The target is a DUF6894 domain-containing protein from Microvirga, possibly a single domain of it, with this sequence: MRYYFHLVSDQTQFLDHTGLDIPDLATAKDEVQNTLAQLRRTMDDVEDWAGWRLEVVSSEGSLLCSVSLMATVH

The starting binder is an antibody Fv with these heavy and light variable domains: VH: DVQLKQSGPGLVQPSQSLSITCTVSGFPYIQRVIHWVRQSPGKGLEWLGVIYSRGRTDYNAAFISRLTISKDNSKSQVFFKMNSLQANDTGIYYCGREVWLASRLYWGQGTSVTVSS VL: DIQMTQTTSSLSASLGDRVTISCRASQDISYELNWYQQKPDGTVKLLIYYSYQLESGVPSRFSGSGSGTDYSLTISNLEQEDIATYFCQQSYEDPYTFGGGTKLEIK

Structure prediction before any mutation:
């Protein structure tokens, strides 16, 4: 199934028009975690994450996640 | 699409410093994570280091003592400087832009570097 | 670090042939495998990402497959422009690492 990984904030959006064709739901969840880790490294520090969210939707419209990039300090 | 242009001298005298500028156009600041990779004759590709959007760097431990990567975001430029080049540093040096989704690289045209003995 | 192995360092084939280039990771990399083409002039471009996703503008005669530790690039109907060296690269964890390359020549 194809999933679209959108990176959004209040003022700016990076919409994924291509998506990834991912073979199953377990792999899709793994790719969400990998994408979050990559984004957090890319942004350098906490101020870069403020107001940014990863929104992942399937080609069928199912929402897989909507996660703030600041939300993972647990 | 992605525009990475490498500039700087392609020829370097032995034991001198190598300086390469990578100009990145057409992308927002937050997507400007730049890796540096080289290819030596008879070897595969070697990862040298990375500079992230706000200037944090990570280096290959084998190069950390003589490699500096820096950037000027206002000019969309990333600077690569490696000191004390030797004959085994001969090769092609590339900058590569990482995209965050399915982390992949878009490459500059390369800088051929020859260090004679 | 994850070691990437391309056991075939060079390959000769004829125009119109189908060839397969293999790449093995030292651990499971969960489809996080890219293929690059390096032309003789040194130009490098992305062909395949996420094991089997074709990059925009890349001819459909290129395809990728594999999962876990074993991945392949397949080139169908070889053309003269396919003379190049092909590299795999894992993007599963830092530092990103590359296979040793497979040089393709056409007879």
């Amino acid at each position: 199934m194809r999933y679209y990984f959108h990176l959004v904030s209040d003022q700016t959006q990076f919409l994924d028009h291509t998506g990834l064709d991912i073979p199953d739901l377990a792999t899709a969840k793994d790719e969400v975690q990998n994408t979050l880790a990559q984004l957090r490294r890319t942004m350098d520090d906490v101020e870069d994450w403020a107001g940014w969210r990863l929104e992942v939707v399937s080609s069928e419209g199912s929402l897989l996640c909507s996660v703030s990039l600041m939300a993972t300090v647990h | 699409d992605v525009q990475l242009k490498q500039s700087g001298p392609g020829l370097v005298q032995p034991s001198q410093s190598l300086s390469i500028t990578c100009t990145v156009s057409g992308f927002p600041y937050i997507q400007r994570v730049i890796h540096w990779v080289r290819q030596s004759p008879g070897k595969g590709l070697e990862w040298l280091g990375v500079i992230y959007s706000r200037g944090r760097t990570d280096y290959n431990a084998a190069f950390i003592s003589r490699l500096t990567i820096s950037k000027d975001n206002s000019k969309s430029q990333v600077f690569f400087k490696m000191n004390s080049l030797q004959a085994n540093d001969t090769g092609i040096y590339y900058c590569g832009r990482e995209v965050w989704l399915a982390s992949r690289l878009y490459w500059g045209q390369g800088t051929s570097v020859t260090v004679s003995s | 670090d994850i070691q990437m192995t391309q056991t075939t360092s060079s390959l000769s084939a004829s125009l119109g042939d189908r060839v397969t280039i293999s790449c093995r990771a030292s651990q499971d990399i969960s489809y996080e495998l890219n293929w690059y083409q390096q032309k003789p002039d040194g130009t490098v471009k992305l062909l395949i990402y996420y094991s089997y996703q074709l990059e925009s503008g890349v001819p459909s005669r290129f395809s990728g497959s594999g999962s876990g530790t074993d991945y392949s690039l397949t080139i169908s109907n070889l053309e003269q422009e396919d003379i190049a060296t092909y590299f795999c690269q894992q993007s599963y964890e830092d530092p990103y690492t590359f296979g040793g390359g497979t040089k393709l020549e056409i007879k």

The site combines a helical surface of the target (T27, E31, N34, T35, Q38, L39, R41, T42) with strand residues (F5, L7, L20, D21, I22) and nearby loops. In the starting design, heavy CDR-H3 covers a hydrophobic patch around target F5, L7, L20 and L39, while CDR-H2 reaches the acidic D44 and D48. Light CDR-L2 lies along the target strand from L20 to I22, CDR-L1 meets P23 and T27, and CDR-L3 reaches R41.

Residues are numbered sequentially along each chain, not by an antibody scheme. All structures and outcomes here are computed predictions, with nothing measured in a lab. Each trial makes a substitution in the working design, meaning the best one so far, and is compared with it.

Trial 1 makes light Y31S in CDR-L1, and the variant ranks worse. The tyrosine ring rests against target P23 and T27, whereas the serine cannot be placed with confidence. Aromatic rings pair well with the flat face of proline, so losing that surface is a plausible cause. Light Y31 stays.

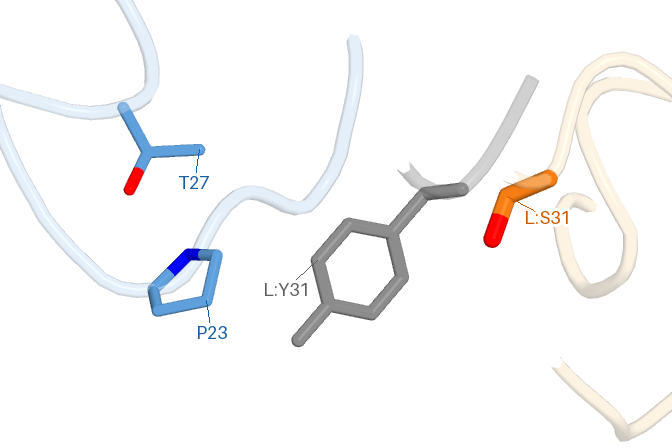
Light Y31S is shown with target P23 and T27, with the old side chain in gray, the new one in orange and target residues in blue. Only one of the repeated predictions is pictured each time, with dashes for its possible hydrogen bonds; a bond that most other predictions lack is treated as absent in the text.

In trial 2, light D94E in CDR-L3 leaves the ranking about the same. Aspartate lies against target R41 and forms a salt bridge with it. Glutamate, one methylene longer, keeps the bridge but not the packing. The flexible arginine seems able to pair with either acid, and the working design keeps aspartate.

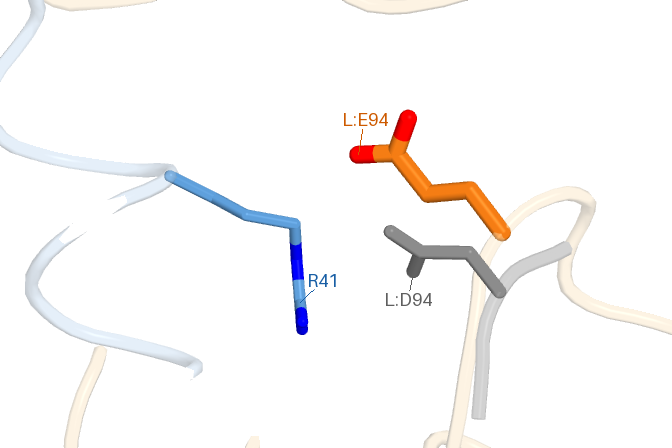
Light D94E is shown with target R41.

Light Y92F, also in CDR-L3, is trial 3 and is predicted to be tolerated, without a gain. Both rings only graze target N34, so the hydroxyl that distinguishes them appears to do little at the interface. The substitution is not carried forward.

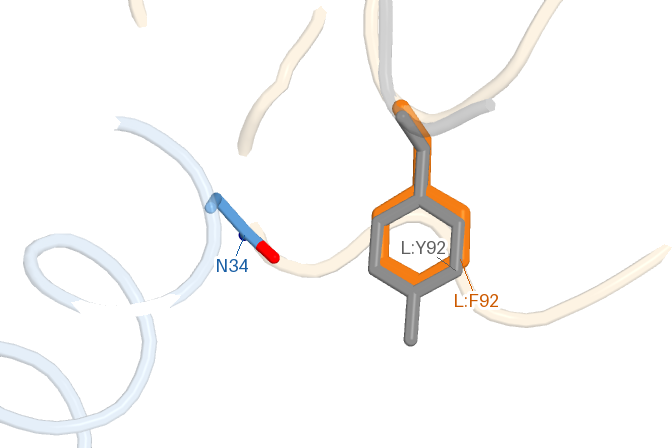
Light Y92F is shown beside target N34.

Trial 4 makes light Y52H in CDR-L2, and the result is a large predicted gain. Tyrosine already sits against target D21 and hydrogen bonds to its backbone. Histidine does both and adds a hydrogen bond to the D21 side chain. Elsewhere, heavy R56 gains a salt bridge with target D44 and heavy L101 reaches target D16, while light Y50 loses contact with target E31. A compact ring with nitrogen donors plausibly suits an acidic residue on an exposed strand, though with several contacts shifting, the new bond need not be the cause. Light H52 enters the working design.

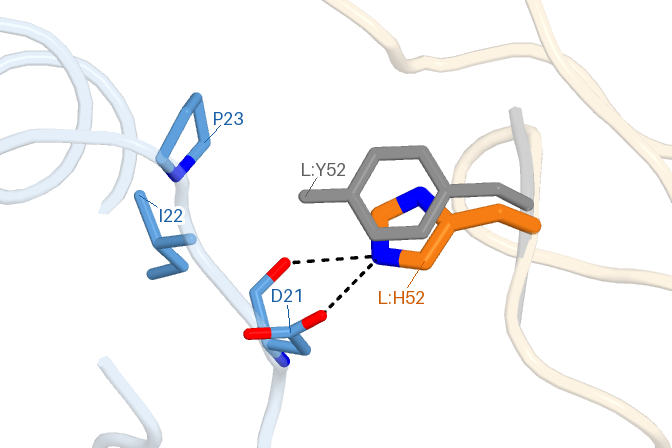
Light Y52H is shown with target D21, I22 and P23.

With light Y31F in trial 5, the prediction hardly moves. Phenylalanine covers target P23 and T27 as tyrosine does, which, alongside the serine result, suggests that the ring matters more than the hydroxyl. This model also lacks the bond from light H52 to the target D21 side chain and the bridge from heavy R56 to target D44, so neither looks essential. Tyrosine is retained.

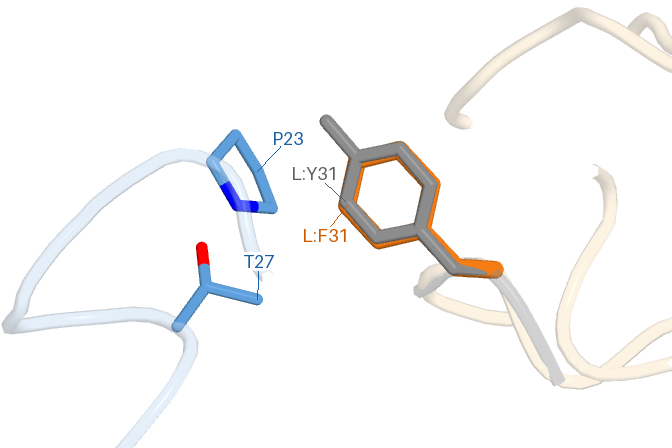
Light Y31F is shown against target P23 and T27.

Trial 6, light H52A, gives a predicted loss. Alanine makes no lasting contact with the target, giving up histidine's packing and hydrogen bonds at D21. Its neighbor, light Q53, also loses a hydrogen bond to the backbone of target G19. A methyl group is probably too small to hold this part of the loop against the strand, and histidine stays.

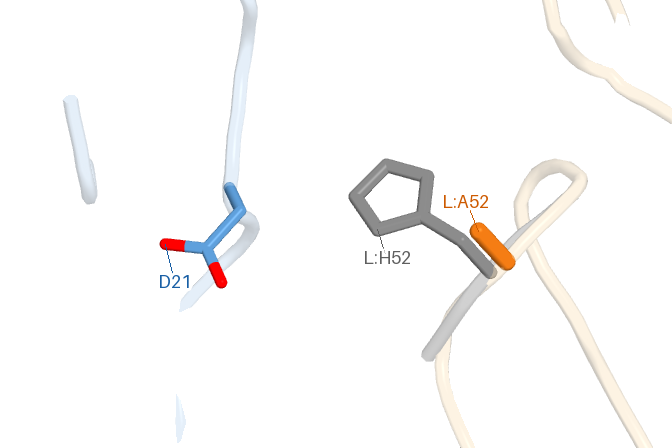
Light H52A is shown with target D21.

Light E32Q in CDR-L1, tested in trial 7, ranks about level with the working design. The glutamate sits near target E31, a like charge, and the neutral glutamine only brushes target E31 and N34. Removing a repulsion might be expected to help, but no firm contact replaces it, and light Y96 loses a hydrogen bond to target Q38. These effects may cancel, or each may be small. Light E32 remains.

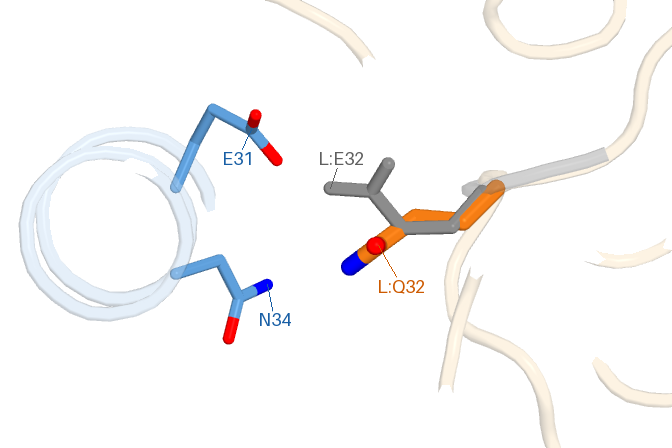
Light E32Q is shown near target E31 and N34.

Trial 8 makes heavy S103P in CDR-H3, which is predicted to be advantageous. In the working design, serine has only marginal contact with target Q38, while proline sets its ring against that residue. Light Y49 loses its contact with target L20. Proline also restricts the backbone, so the benefit may come from closer packing, a steadier loop or both. Heavy P103 is carried forward with light H52.

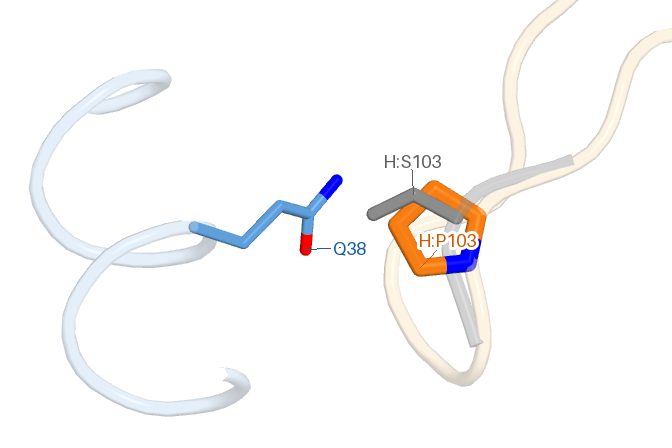
Heavy S103P is shown with target Q38.

In trial 9, light Q53N in CDR-L2 ranks worse. Glutamine lies against target L20 and hydrogen bonds to the backbone at both G19 and D21. Asparagine contacts L20 and D21 and keeps the D21 backbone bond, but the one to G19 is gone. Heavy L101 also loses contact with target L20. The same amide on a shorter side chain apparently cannot span this stretch of backbone, so glutamine stays.

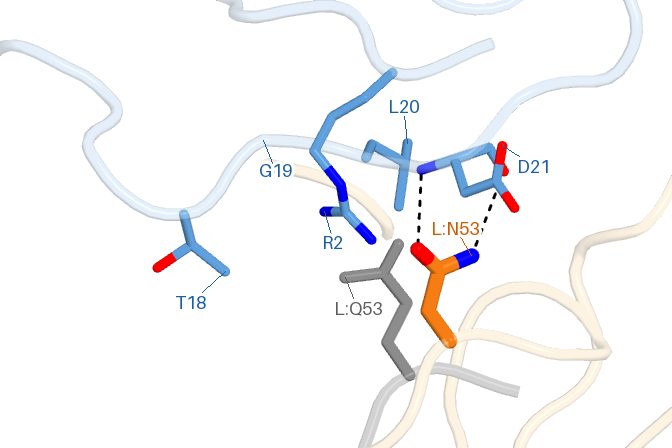
Light Q53N is shown with target R2, T18, G19, L20 and D21.

Trial 10 is the reversion light H52Y, and it brings a predicted loss. In this comparison both rings sit against target D21 and bond to its backbone, so their direct contacts do not explain the difference. Light Q53 loses its bond to target G19, which may contribute, although the heavy chain gains hydrogen bonds to target Q38 and T42. The working design keeps histidine.

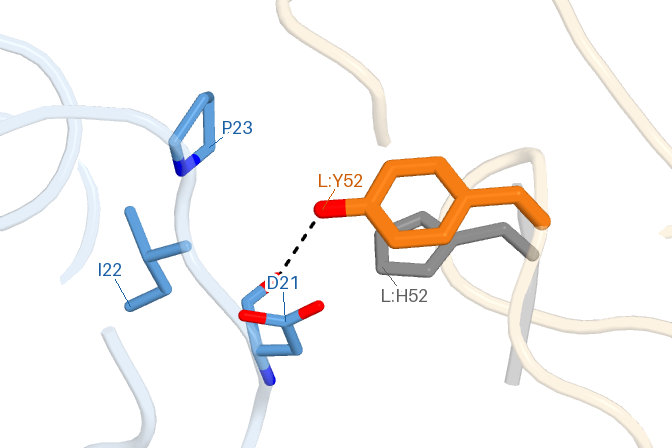
Light H52Y is shown with target D21, I22 and P23.

Light H52L follows in trial 11 and is predicted to be strongly damaging. Leucine scarcely reaches target D21, and its side chain cannot replace histidine's hydrogen bonding. New bonds from the backbone of heavy V99 and W100 to target Q38 do not compensate. A branched hydrocarbon is probably a poor match for this polar spot, and the substitution is dropped.

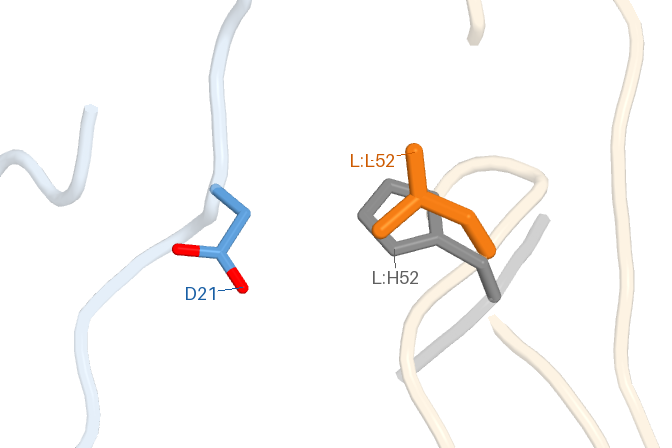
Light H52L is shown beside target D21.

Trial 12 makes heavy L101P in CDR-H3, and the variant ranks better. Leucine contacts target F5, D16 and L20; proline keeps the hydrophobic F5 and L20 and leaves the acidic D16. The neighboring loops adjust too. Heavy S53 gains a main-chain hydrogen bond with target T42, heavy I30 shifts from target W49 to M43, heavy Y52 shifts from target T42 to D44, and heavy R54 loses its packing against target D48. Proline may fix CDR-H3 in a suitable shape while preserving its nonpolar contacts. Heavy P101 joins heavy P103 and light H52 in the working design.

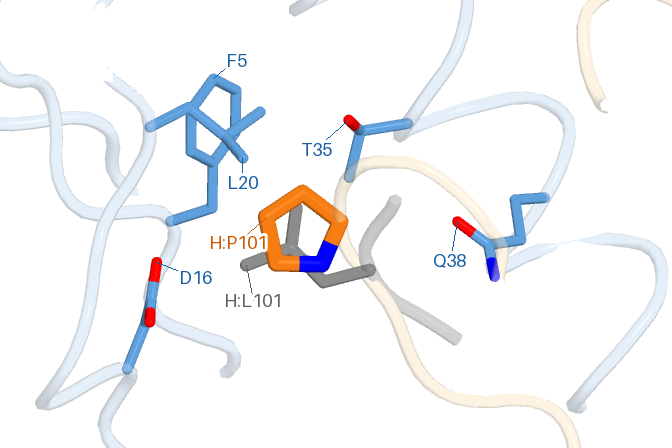
Heavy L101P is shown with target F5, D16, L20, T35 and Q38.

Trial 13 repeats light H52Y on this new background, where it is predicted to be roughly neutral. Tyrosine keeps the bond to the target D21 backbone but loses the packing and the side-chain bond, and light Q53 again lets go of target G19. Meanwhile, heavy W100 gains a hydrogen bond to the backbone of target F5, and heavy I30 meets target T42, which may offset those losses. The contrast with trial 10 suggests that a substitution's predicted effect can depend on the rest of the design, even on the other chain. Histidine is retained.

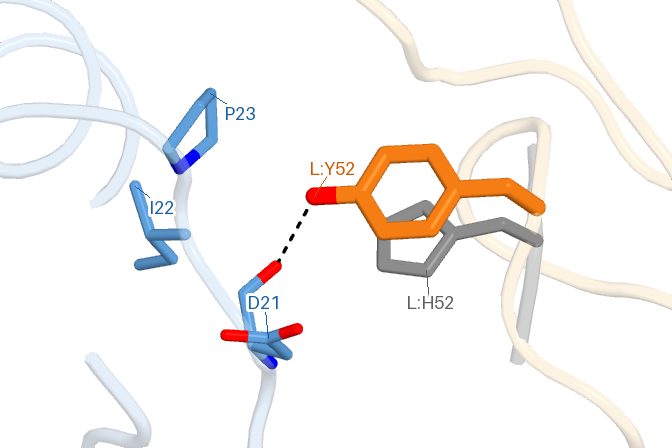
Light H52Y is shown alongside target D21, I22 and P23.

Heavy V33L in CDR-H1 is trial 14, and it is predicted to be damaging. Both side chains rest on target T42. With leucine, however, heavy Y52 moves from target D44 back to T42, and heavy W100 loses contact with target Q38, among other shifts. The extra bulk may disturb how the neighboring loops settle, though the direct contact gives no clear reason. Valine stays.

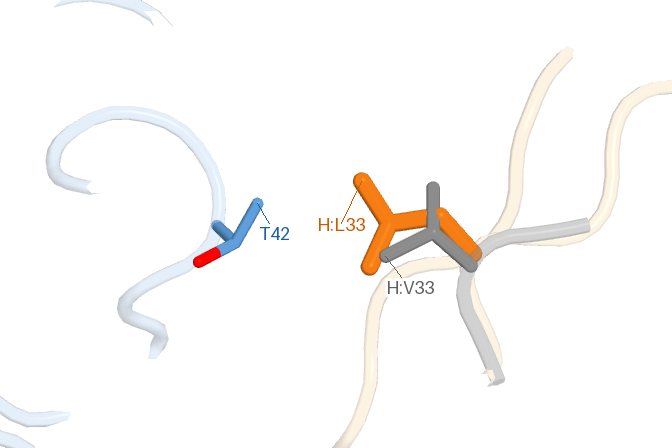
Heavy V33L is shown against target T42.

In trial 15, heavy R56K in CDR-H2 makes little difference to the ranking. Arginine and lysine each lie against target D44 and hydrogen bond to it through their own backbone. That bond does not use the side chain, and lysine preserves the charge and much of the length, which probably explains the tolerance. Arginine remains.

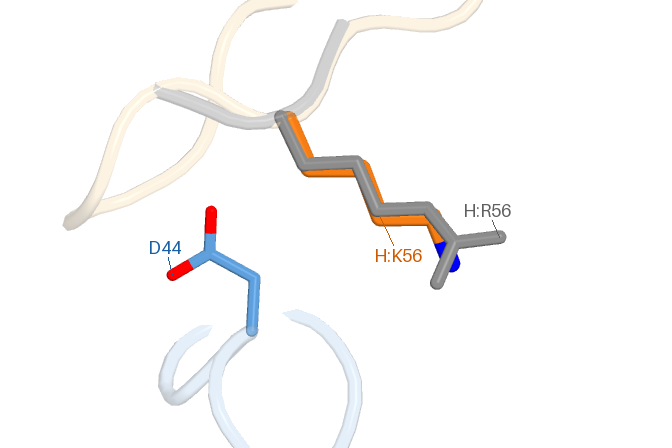
Heavy R56K is shown with target D44.

Trial 16 makes heavy Q31L in CDR-H1, with neither a predicted gain nor a loss. Both residues lean on target F14, and heavy W100 picks up a bond to the target F5 backbone without evident benefit. Glutamine's methylene groups may already supply the nonpolar surface this contact needs. The working design is unchanged.

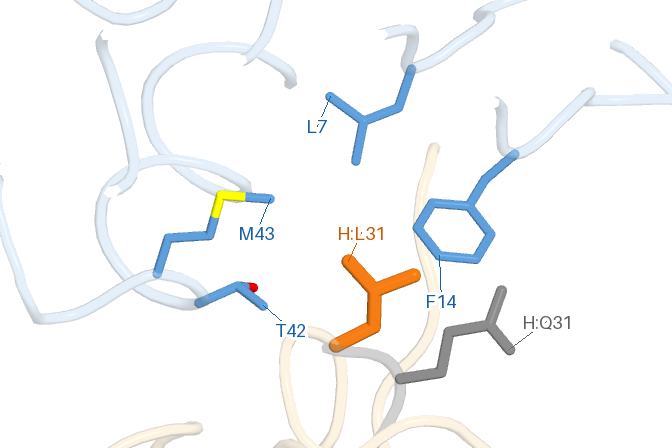
Heavy Q31L is shown with target L7, F14, T42 and M43.

The best design overall carries light Y52H + heavy S103P + heavy L101P. It ranks far better than the starting design, and its interface is predicted with confidence.

Its sequences are: VH: DVQLKQSGPGLVQPSQSLSITCTVSGFPYIQRVIHWVRQSPGKGLEWLGVIYSRGRTDYNAAFISRLTISKDNSKSQVFFKMNSLQANDTGIYYCGREVWPAPRLYWGQGTSVTVSS VL: DIQMTQTTSSLSASLGDRVTISCRASQDISYELNWYQQKPDGTVKLLIYYSHQLESGVPSRFSGSGSGTDYSLTISNLEQEDIATYFCQQSYEDPYTFGGGTKLEIK

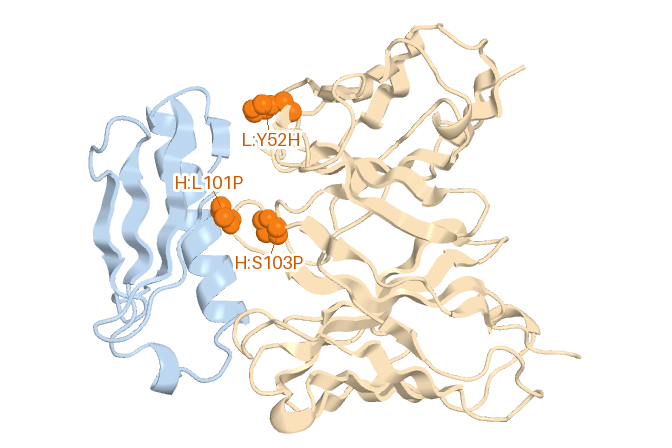
The whole final complex is shown with the target in pale blue, the binder in pale orange and the side chains of light H52, heavy P101 and heavy P103 as orange spheres.

Along the target stretch from G19 to I22, the predictions favor side chains that can hydrogen bond to exposed backbone. Histidine is the most dependable choice at light 52, facing target D21. Tyrosine matches it only once both CDR-H3 prolines are present, while alanine and especially leucine rank worse. Light 53 does better with glutamine's reach than with asparagine.

Over the hydrophobic patch and the adjoining helix, the predictions favor prolines at heavy 101, against target F5 and L20, and heavy 103, against target Q38. Heavy W100 covers target L7, F14, Q38 and L39, light Y50 covers target L20, I22 and E31, and heavy R54 pairs with target D48, though none of these was varied. Around the rim, light 31 is best left aromatic for target P23 and T27, and heavy 33 compact for target T42. Either acid serves at light 94 opposite target R41, as does arginine or lysine at heavy 56 beside target D44. The changes to avoid, by these predictions, are an aliphatic side chain at light 52, a shorter amide at light 53, loss of the ring at light 31 and added bulk at heavy 33.